A binder for this site on the DsrE family protein from Candidatus Aramenus sulfurataquae faced a problem of mixed chemistry. Strand backbone, which needs hydrogen-bond partners once water is displaced, lay beside nonpolar side chains and polar loops. All structures and binding effects here were computed, not measured, and may be mistaken.

Target sequence: MPEAQIEVVFHQDAIKGLTKDSEYKDAIRELLSKGIGVMACRNSMNAFSLKEEDLLGNVKVVKSGVAEIVRKQAEGWIYLRL

Starting minibinder, 78 residues: QRRIIIMVDPGFAPVEATDPNDPVAIRQRALARLISDDNELERRVRALLEAAGAYRPSGSWPRNLERAIRIVREILAQ

Structure prediction before any mutation:
Amino acid sequence: MPEAQIEVVFHQDAIKGLTKDSEYKDAIRELLSKGIGVMACRNSMNAFSLKEEDLLGNVKVVKSGVAEIVRKQAEGWIYLRL
Amino acid sequence: QRRIIIMVDPGFAPVEATDPNDPVAIRQRALARLISDDNELERRVRALLEAAGAYRPSGSWPRNLERAIRIVREILAQ
């Protein structure tokens, strides 16, 4: 499946993994370089006093991570629940 | 062309631990059934994680992030 489209949404405490000082920054940059959508939940960012400038480059922000999951499922995306 | 969305959060819990009668949970299950009738990919990935002992309901976001990265890499390798 070489043309799979993948989006990963970060919610609650997990948005800490998307910051410039994150232990996971190189892994996240790898995903971004492969065209993976990486989304941060703004409501979660607000809860942890994080701004867009604190995030790795090319991370996208959505108003609500849960709403993004619902929206994508309505568009035909398969939700892979961990 | 498969389109896959994954959520990483620390509040991952078993369905039983999160109220199964939560209106959001009910709608999520119903919507998933209406929009995606074929969840074979999810079943295969979940089974692989369970067999490896890597899948657990947990409140640990770093562990869930590491798991998501591994799964994405495996999907891209197919």

In the starting model, the binder's first strand paired with the target backbone along Q5 to H11 and at I78 and L80, while its third helix lay against target Y24, L31 and I36. Each mutant was made from the current lead and compared with it.

Once P10N and V15A were introduced, the design was predicted to bind more tightly. In the loop after the binder's strand, proline had only rested against target Q12 and D13. Asparagine added a backbone hydrogen bond to Q12 and a side-chain bond to D13. Binder position 15 made no lasting contact, so these bonds were the likelier, though unproven, cause. Both edits were kept.

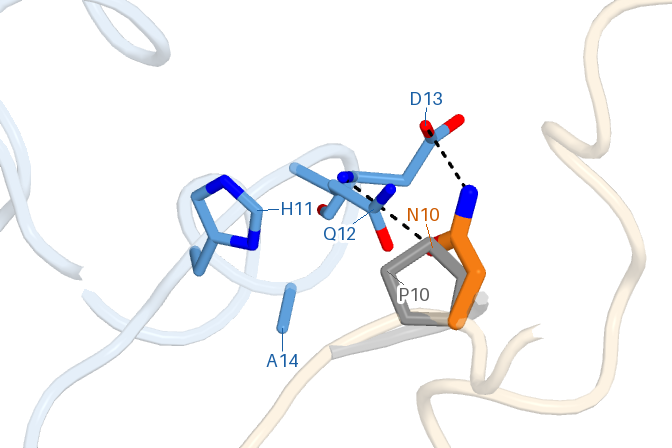
P10N beside target H11, Q12, D13 and A14, with the old side chain gray, the new one orange and target residues blue. In every panel, a dashed line is a polar contact in that particular model; a bond that most other predictions lack is treated as absent in the text.

In predicted binding, the I5T, A13G, I35Q and P62E mutant was about unchanged and was not kept. Threonine preserved the strand's backbone bonds but lost side-chain contacts, including target V9, I69 and Y79. Glutamate in the third helix met target Y24 more fully, the edited loop positions stayed unengaged, and the pose shifted.

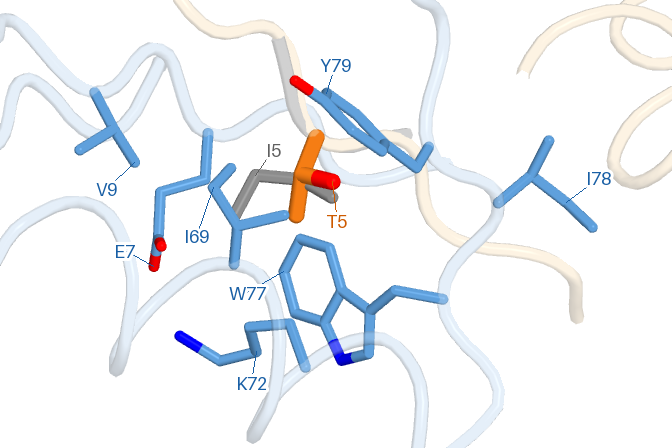
I5T among target V9, I69, K72, W77 and Y79.

The computed effect of P62F, judged against the current lead, was a reduction in binding, and it was dropped. Phenylalanine lay against target Y24, which proline had only grazed. The contacts did not explain the loss.

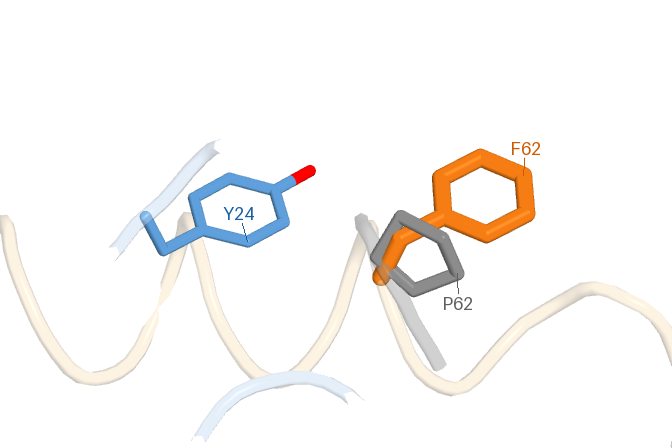
P62F beside target Y24.

The binding prediction for F12P with P62E was essentially no change, so the lead stood. The binder's loop gave up a marginal contact with target Q12, while glutamate again settled against target Y24.

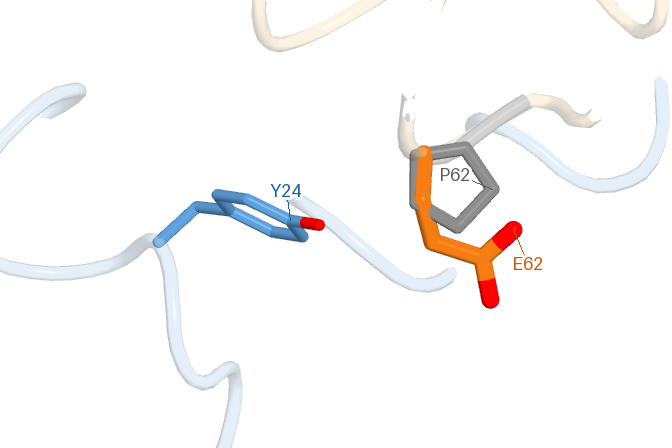
P62E beside target Y24.

N10Y weakened predicted binding and was discarded. The mutant could not be placed reliably. Asparagine had hydrogen-bonded to target Q12 and D13, and a bulky ring plausibly fitted that polar loop less well.

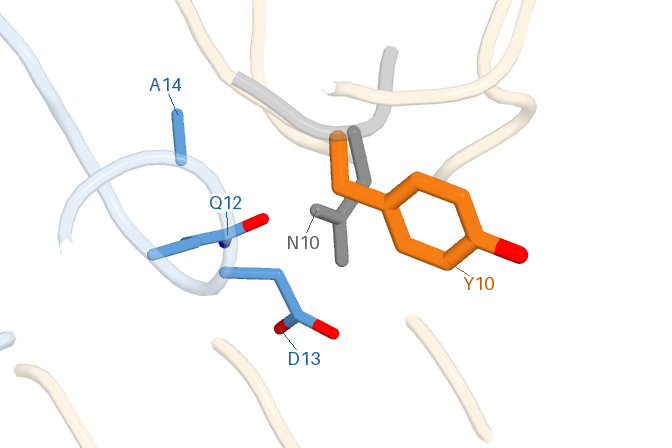
N10Y near target Q12, D13 and A14.

With I6V in its strand, the design became a weaker binder in the model, and isoleucine stayed. Both residues made backbone bonds to target E7 and V9 and touched target L80 and L82. The contacts thus gave no explanation, although the smaller valine may have filled the space less snugly.

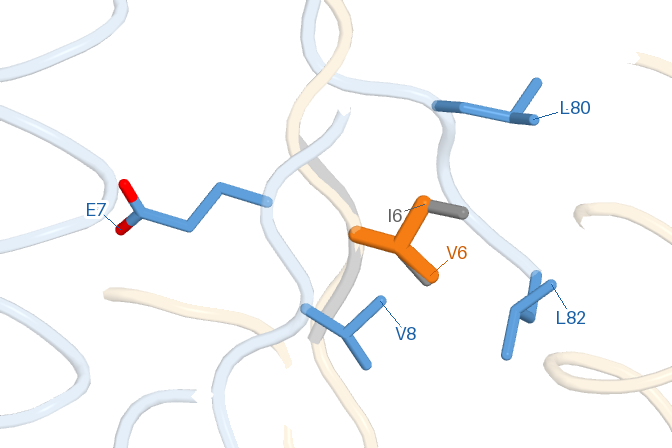
I6V among target E7, V8, L80 and L82.

Binding by the R3L, M7F, S36A and E66L mutant was predicted to be impaired, and the set was dropped. No dependable pose emerged. In the lead, binder R3 had bonded to the backbone of target E75, M7 had nestled against target H11, V66 and I69, and E66 had bonded to target Y24, while binder S36 was unengaged. No single edit could be blamed.

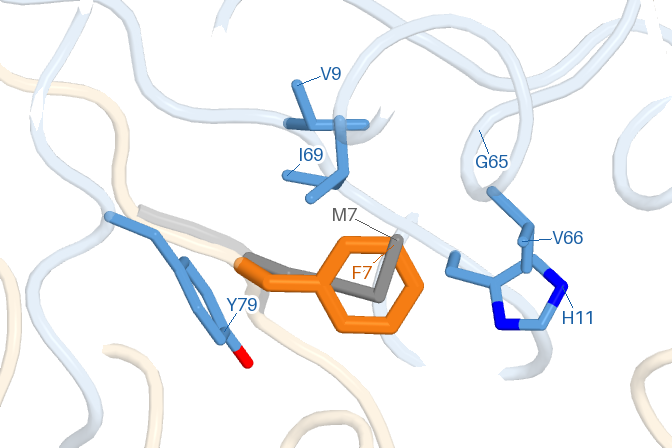
M7F among target V9, H11, V66, I69 and Y79.

The modelled effect of F12L with E66K was reduced binding, and neither was kept. Binder F12 had only brushed target Q12. Lysine might have relieved the repulsion between binder E66 and target E23, but it also replaced a hydrogen-bond partner of target Y24. An uncertain pose left the cause open.

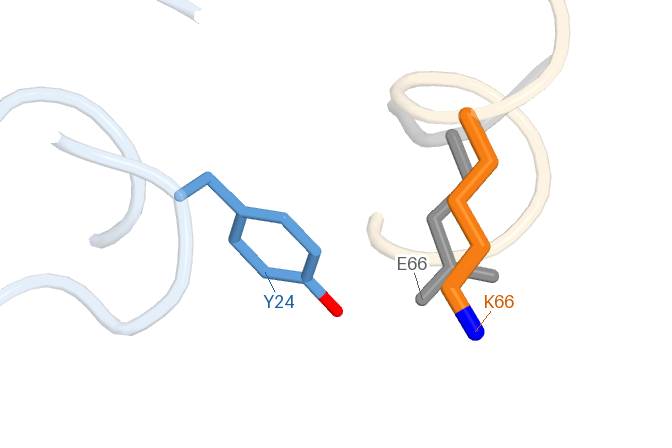
E66K beside target Y24.

For M7L with A54E, the computed call was no real change, and the lead remained. Leucine kept target H11 and I69 and exchanged G65 and V66 for V9 and Y79, apparently an even trade. Binder loop position 54 had no stable target partner in either form.

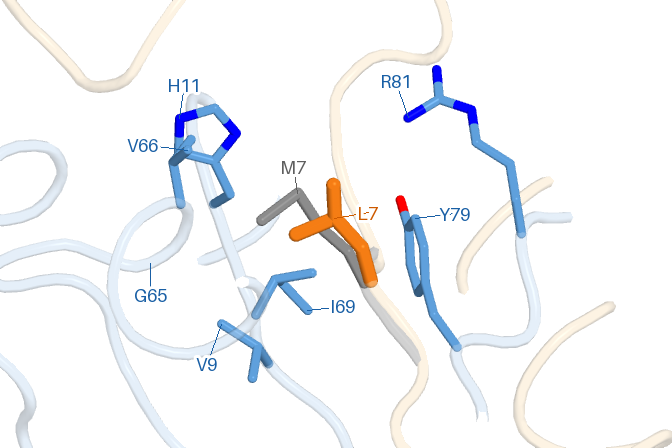
M7L among target V9, H11, G65, V66, I69 and Y79.

R3N lowered predicted affinity and was not adopted. Asparagine still touched target Q5 and W77, but its side chain bonded to the backbone of Q5 instead of E75. The pose shifted, and binder R2 lost its pairing with target Q5. Arginine's reach may have anchored this end of the strand.

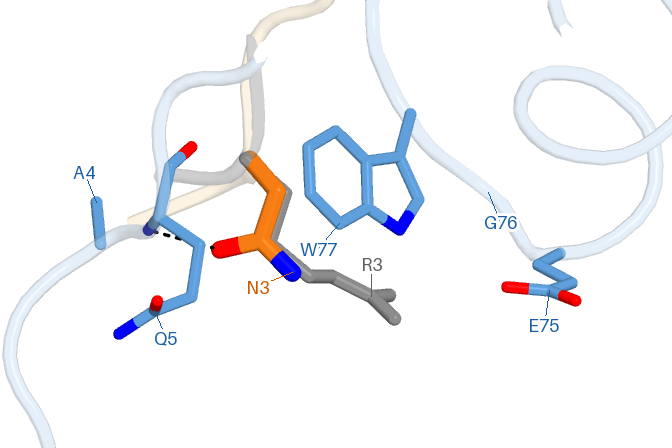
R3N near target Q5, E75 and W77.

Once I5R, D9N, E66Q and I71M were introduced, predicted binding became far weaker, and all were discarded. No pose was trustworthy. Placing a charge where binder I5 had met target V9, I69 and Y79 was a plausible cause. However, the other edits altered residues next to target H11, Y24 and L80, respectively, and could have contributed.

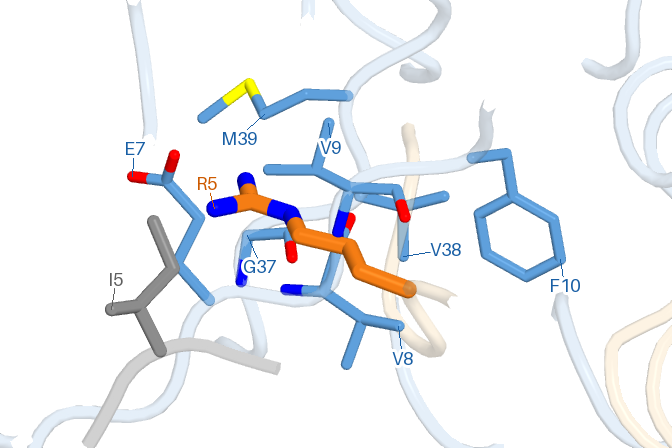
I5R, with the mutant laid onto the earlier design's pose, near target E7, V8, V9 and F10.

In modelled binding, the D9S, Q28H, A32Q and S36T mutant was improved and became the current lead. Serine hydrogen-bonded to target H11 and Q12, which aspartate had merely touched. The binder's first helix also engaged: Q32 met target V70 and A74 and made a backbone bond to R71, while H28 grazed target V70. Binder loop residue T36 brushed target R71, and binder N10 lost its bond to target D13. The gain could not be assigned to one edit.

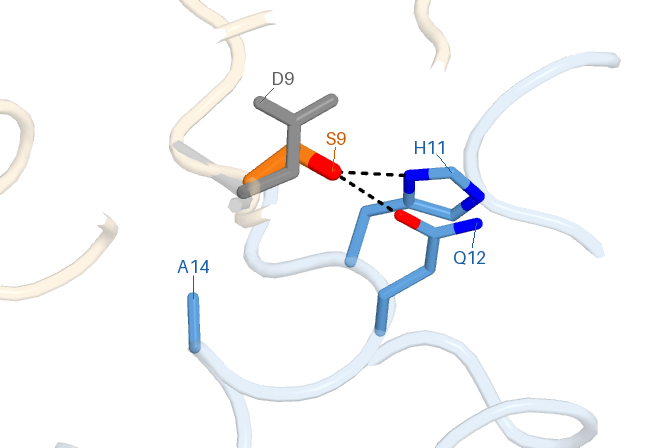
D9S beside target H11, Q12 and A14.

The predicted effect of P14L was neutral, so proline was retained. This binder loop residue traded backbone hydrogen bonds with target Y79 and R81 for nonpolar contact with I69 and Y79, changes that may have offset each other.

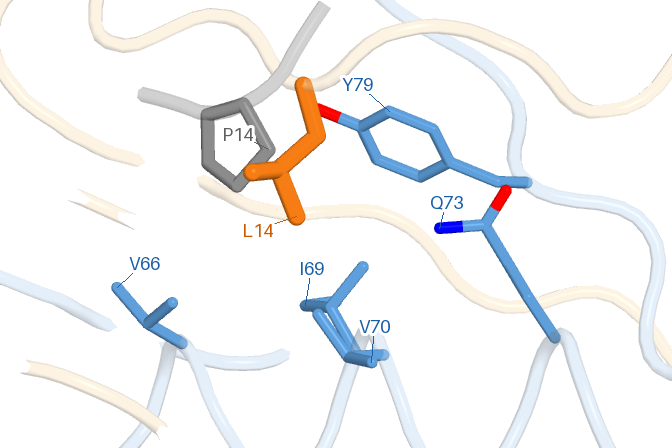
P14L near target V66, I69, V70, Q73 and Y79.

The binding prediction for M7N, V24L, I35Q and P62E was a gain, and all were carried forward. Asparagine hydrogen-bonded to target H11, where methionine had only made contact. Unlike valine, leucine in the first helix reached the nonpolar target residues V66, A67 and V70. Binder position 35 moved from target R71 to I78 and the backbone of Y79, and E62 met target Y24. I35Q and P62E had appeared in neutral mutants, which hinted at M7N or V24L without isolating either.

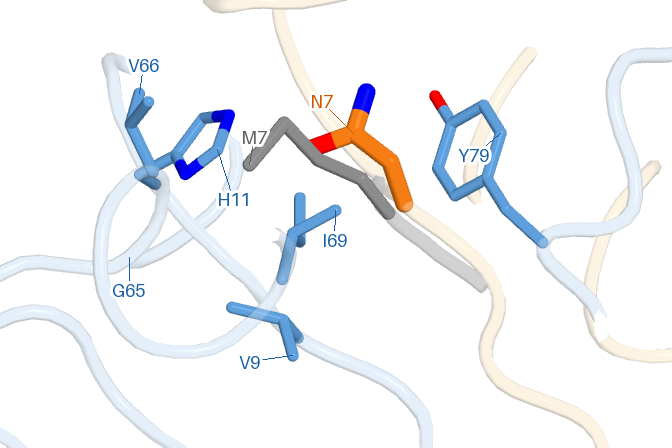
M7N among target V9, H11, V66, I69 and Y79.

Together, I5Q, S9N, N10Y and I75L greatly weakened computed binding and were rejected. Glutamine bonded to target E7 but lost the rings of W77 and Y79. Tyrosine abandoned target Q12 and D13 for H11, V66, I69 and R81. Binder N9 paired with target L82, and L75 still touched target I6. The new contacts apparently did not make up for those lost.

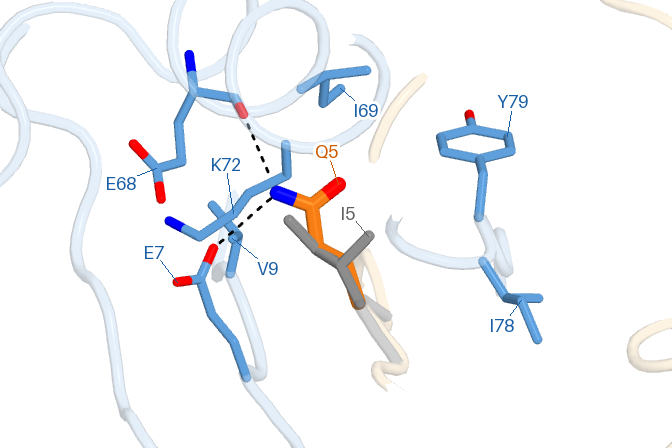
I5Q among target E7, V9, E68, I69, K72 and Y79.

Once A54L was introduced, the design was expected to bind more tightly and became the current lead. Neither residue at this loop position held a target contact. Elsewhere, binder P14 gained contact with target Y79 and binder H28 a backbone bond to target Q73, while other contacts lapsed. The benefit was presumably indirect and was not clearly explained.

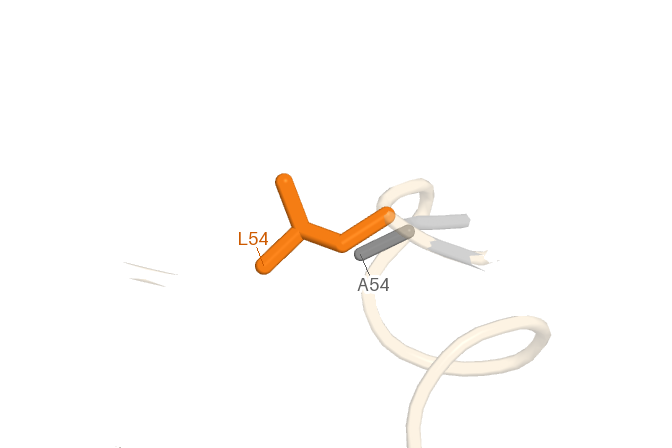
A54L, with no target residue close enough to be drawn.

Predicted binding of the I5T, P14S, L24K and Q32D mutant was severely impaired, and the lead stood. Its placement was unreliable. Among them, the replaced residues had covered target V66, I69, V70 and Y79, a largely nonpolar surface that probably suited hydroxyl and charged groups poorly. I5T had been tolerated in an earlier combination, so it could not be singled out.

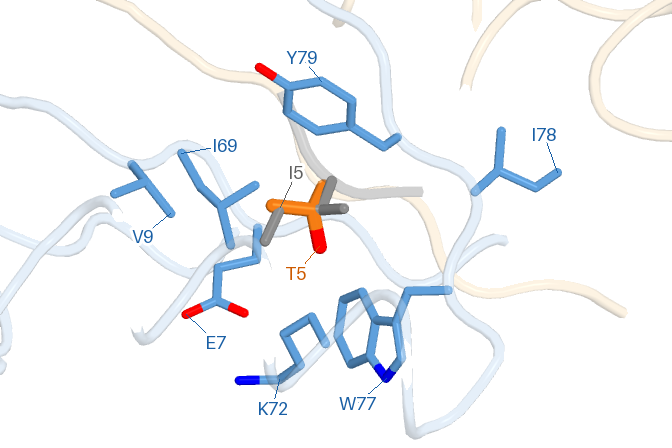
I5T near target V9, I69, K72, W77 and Y79.

The computed effect of I6L, N10L, E42Q and E62L was a large reduction in binding, and none was kept. Binder L10 lacked asparagine's bonds to target Q12 and D13, and L62 only skimmed target Y24. Binder L6 and second-helix Q42 gained contact around target L80, but the pose shifted and binder P14 left target V66, I69 and Y79. These losses may have dominated.

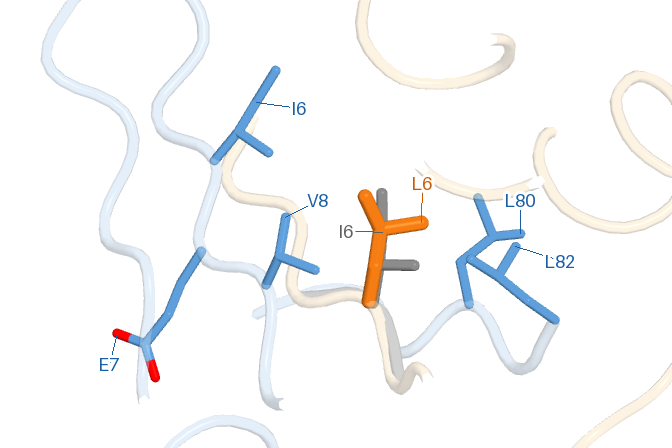
Binder edit I6L among target I6, E7, V8, L80 and L82.

The predicted call for P14L, Q32A, E42G and Y55D was a large loss of binding, and they were set aside. Binder positions 14 and 32 both lost target Y79, position 42 lost a faint contact with target L80, and position 55 stayed unengaged. Hydrogen bonds from binder N7 to target H11 and from binder H28 to target Q73 also vanished. P14L alone had been neutral in an earlier lead, suggesting that the other edits or the changed background mattered.

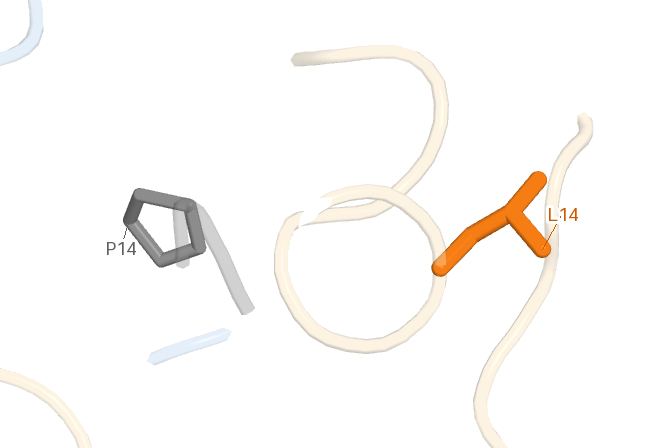
P14L, with the old binder laid onto the new pose and no target residue close enough to be drawn.

The best design overall was the lead established by A54L, which also carried M7N, D9S, P10N, V15A, V24L, Q28H, A32Q, I35Q, S36T and P62E. It was predicted to bind far better than the start, through a confidently modelled interface.

Final sequence: QRRIIINVSNGFAPAEATDPNDPLAIRHRALQRLQTDDNELERRVRALLEAAGLYRPSGSWERNLERAIRIVREILAQ

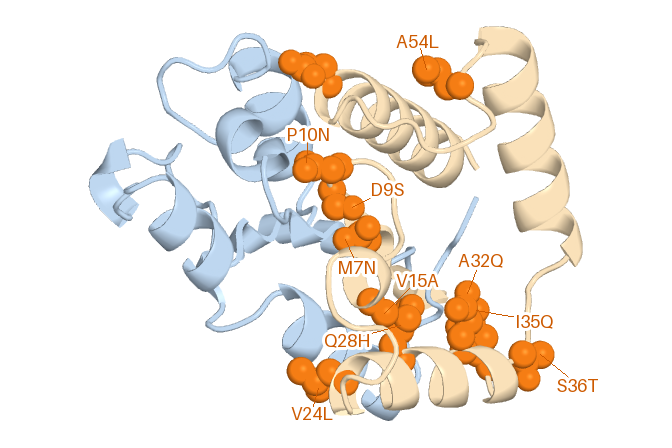
The whole final complex, with the target pale blue, the binder pale orange and side chains that differ from the start as orange spheres.

Overall, the predictions favored a binder strand paired with the target backbone on both sides, with a long arginine at position 3 and isoleucine at 5 and 6. Toward target H11, Q12 and D13, they favored compact hydrogen-bonding side chains at binder positions 7, 9 and 10. Nonpolar binder P14 and L24 covered the patch around target V66, while binder H28, Q32 and Q35 met target Q73 and Y79, although most of these residues were judged only in groups. On the binder's third helix, W61, L65, V72 and L76 supplied hydrophobic contact and R73 a salt bridge to target E30, none of them tested by an edit. The predictions argued against shortening binder R3 or I6, against tyrosine at 10 and phenylalanine at 62, and, less certainly, against charged residues at 5 or 24.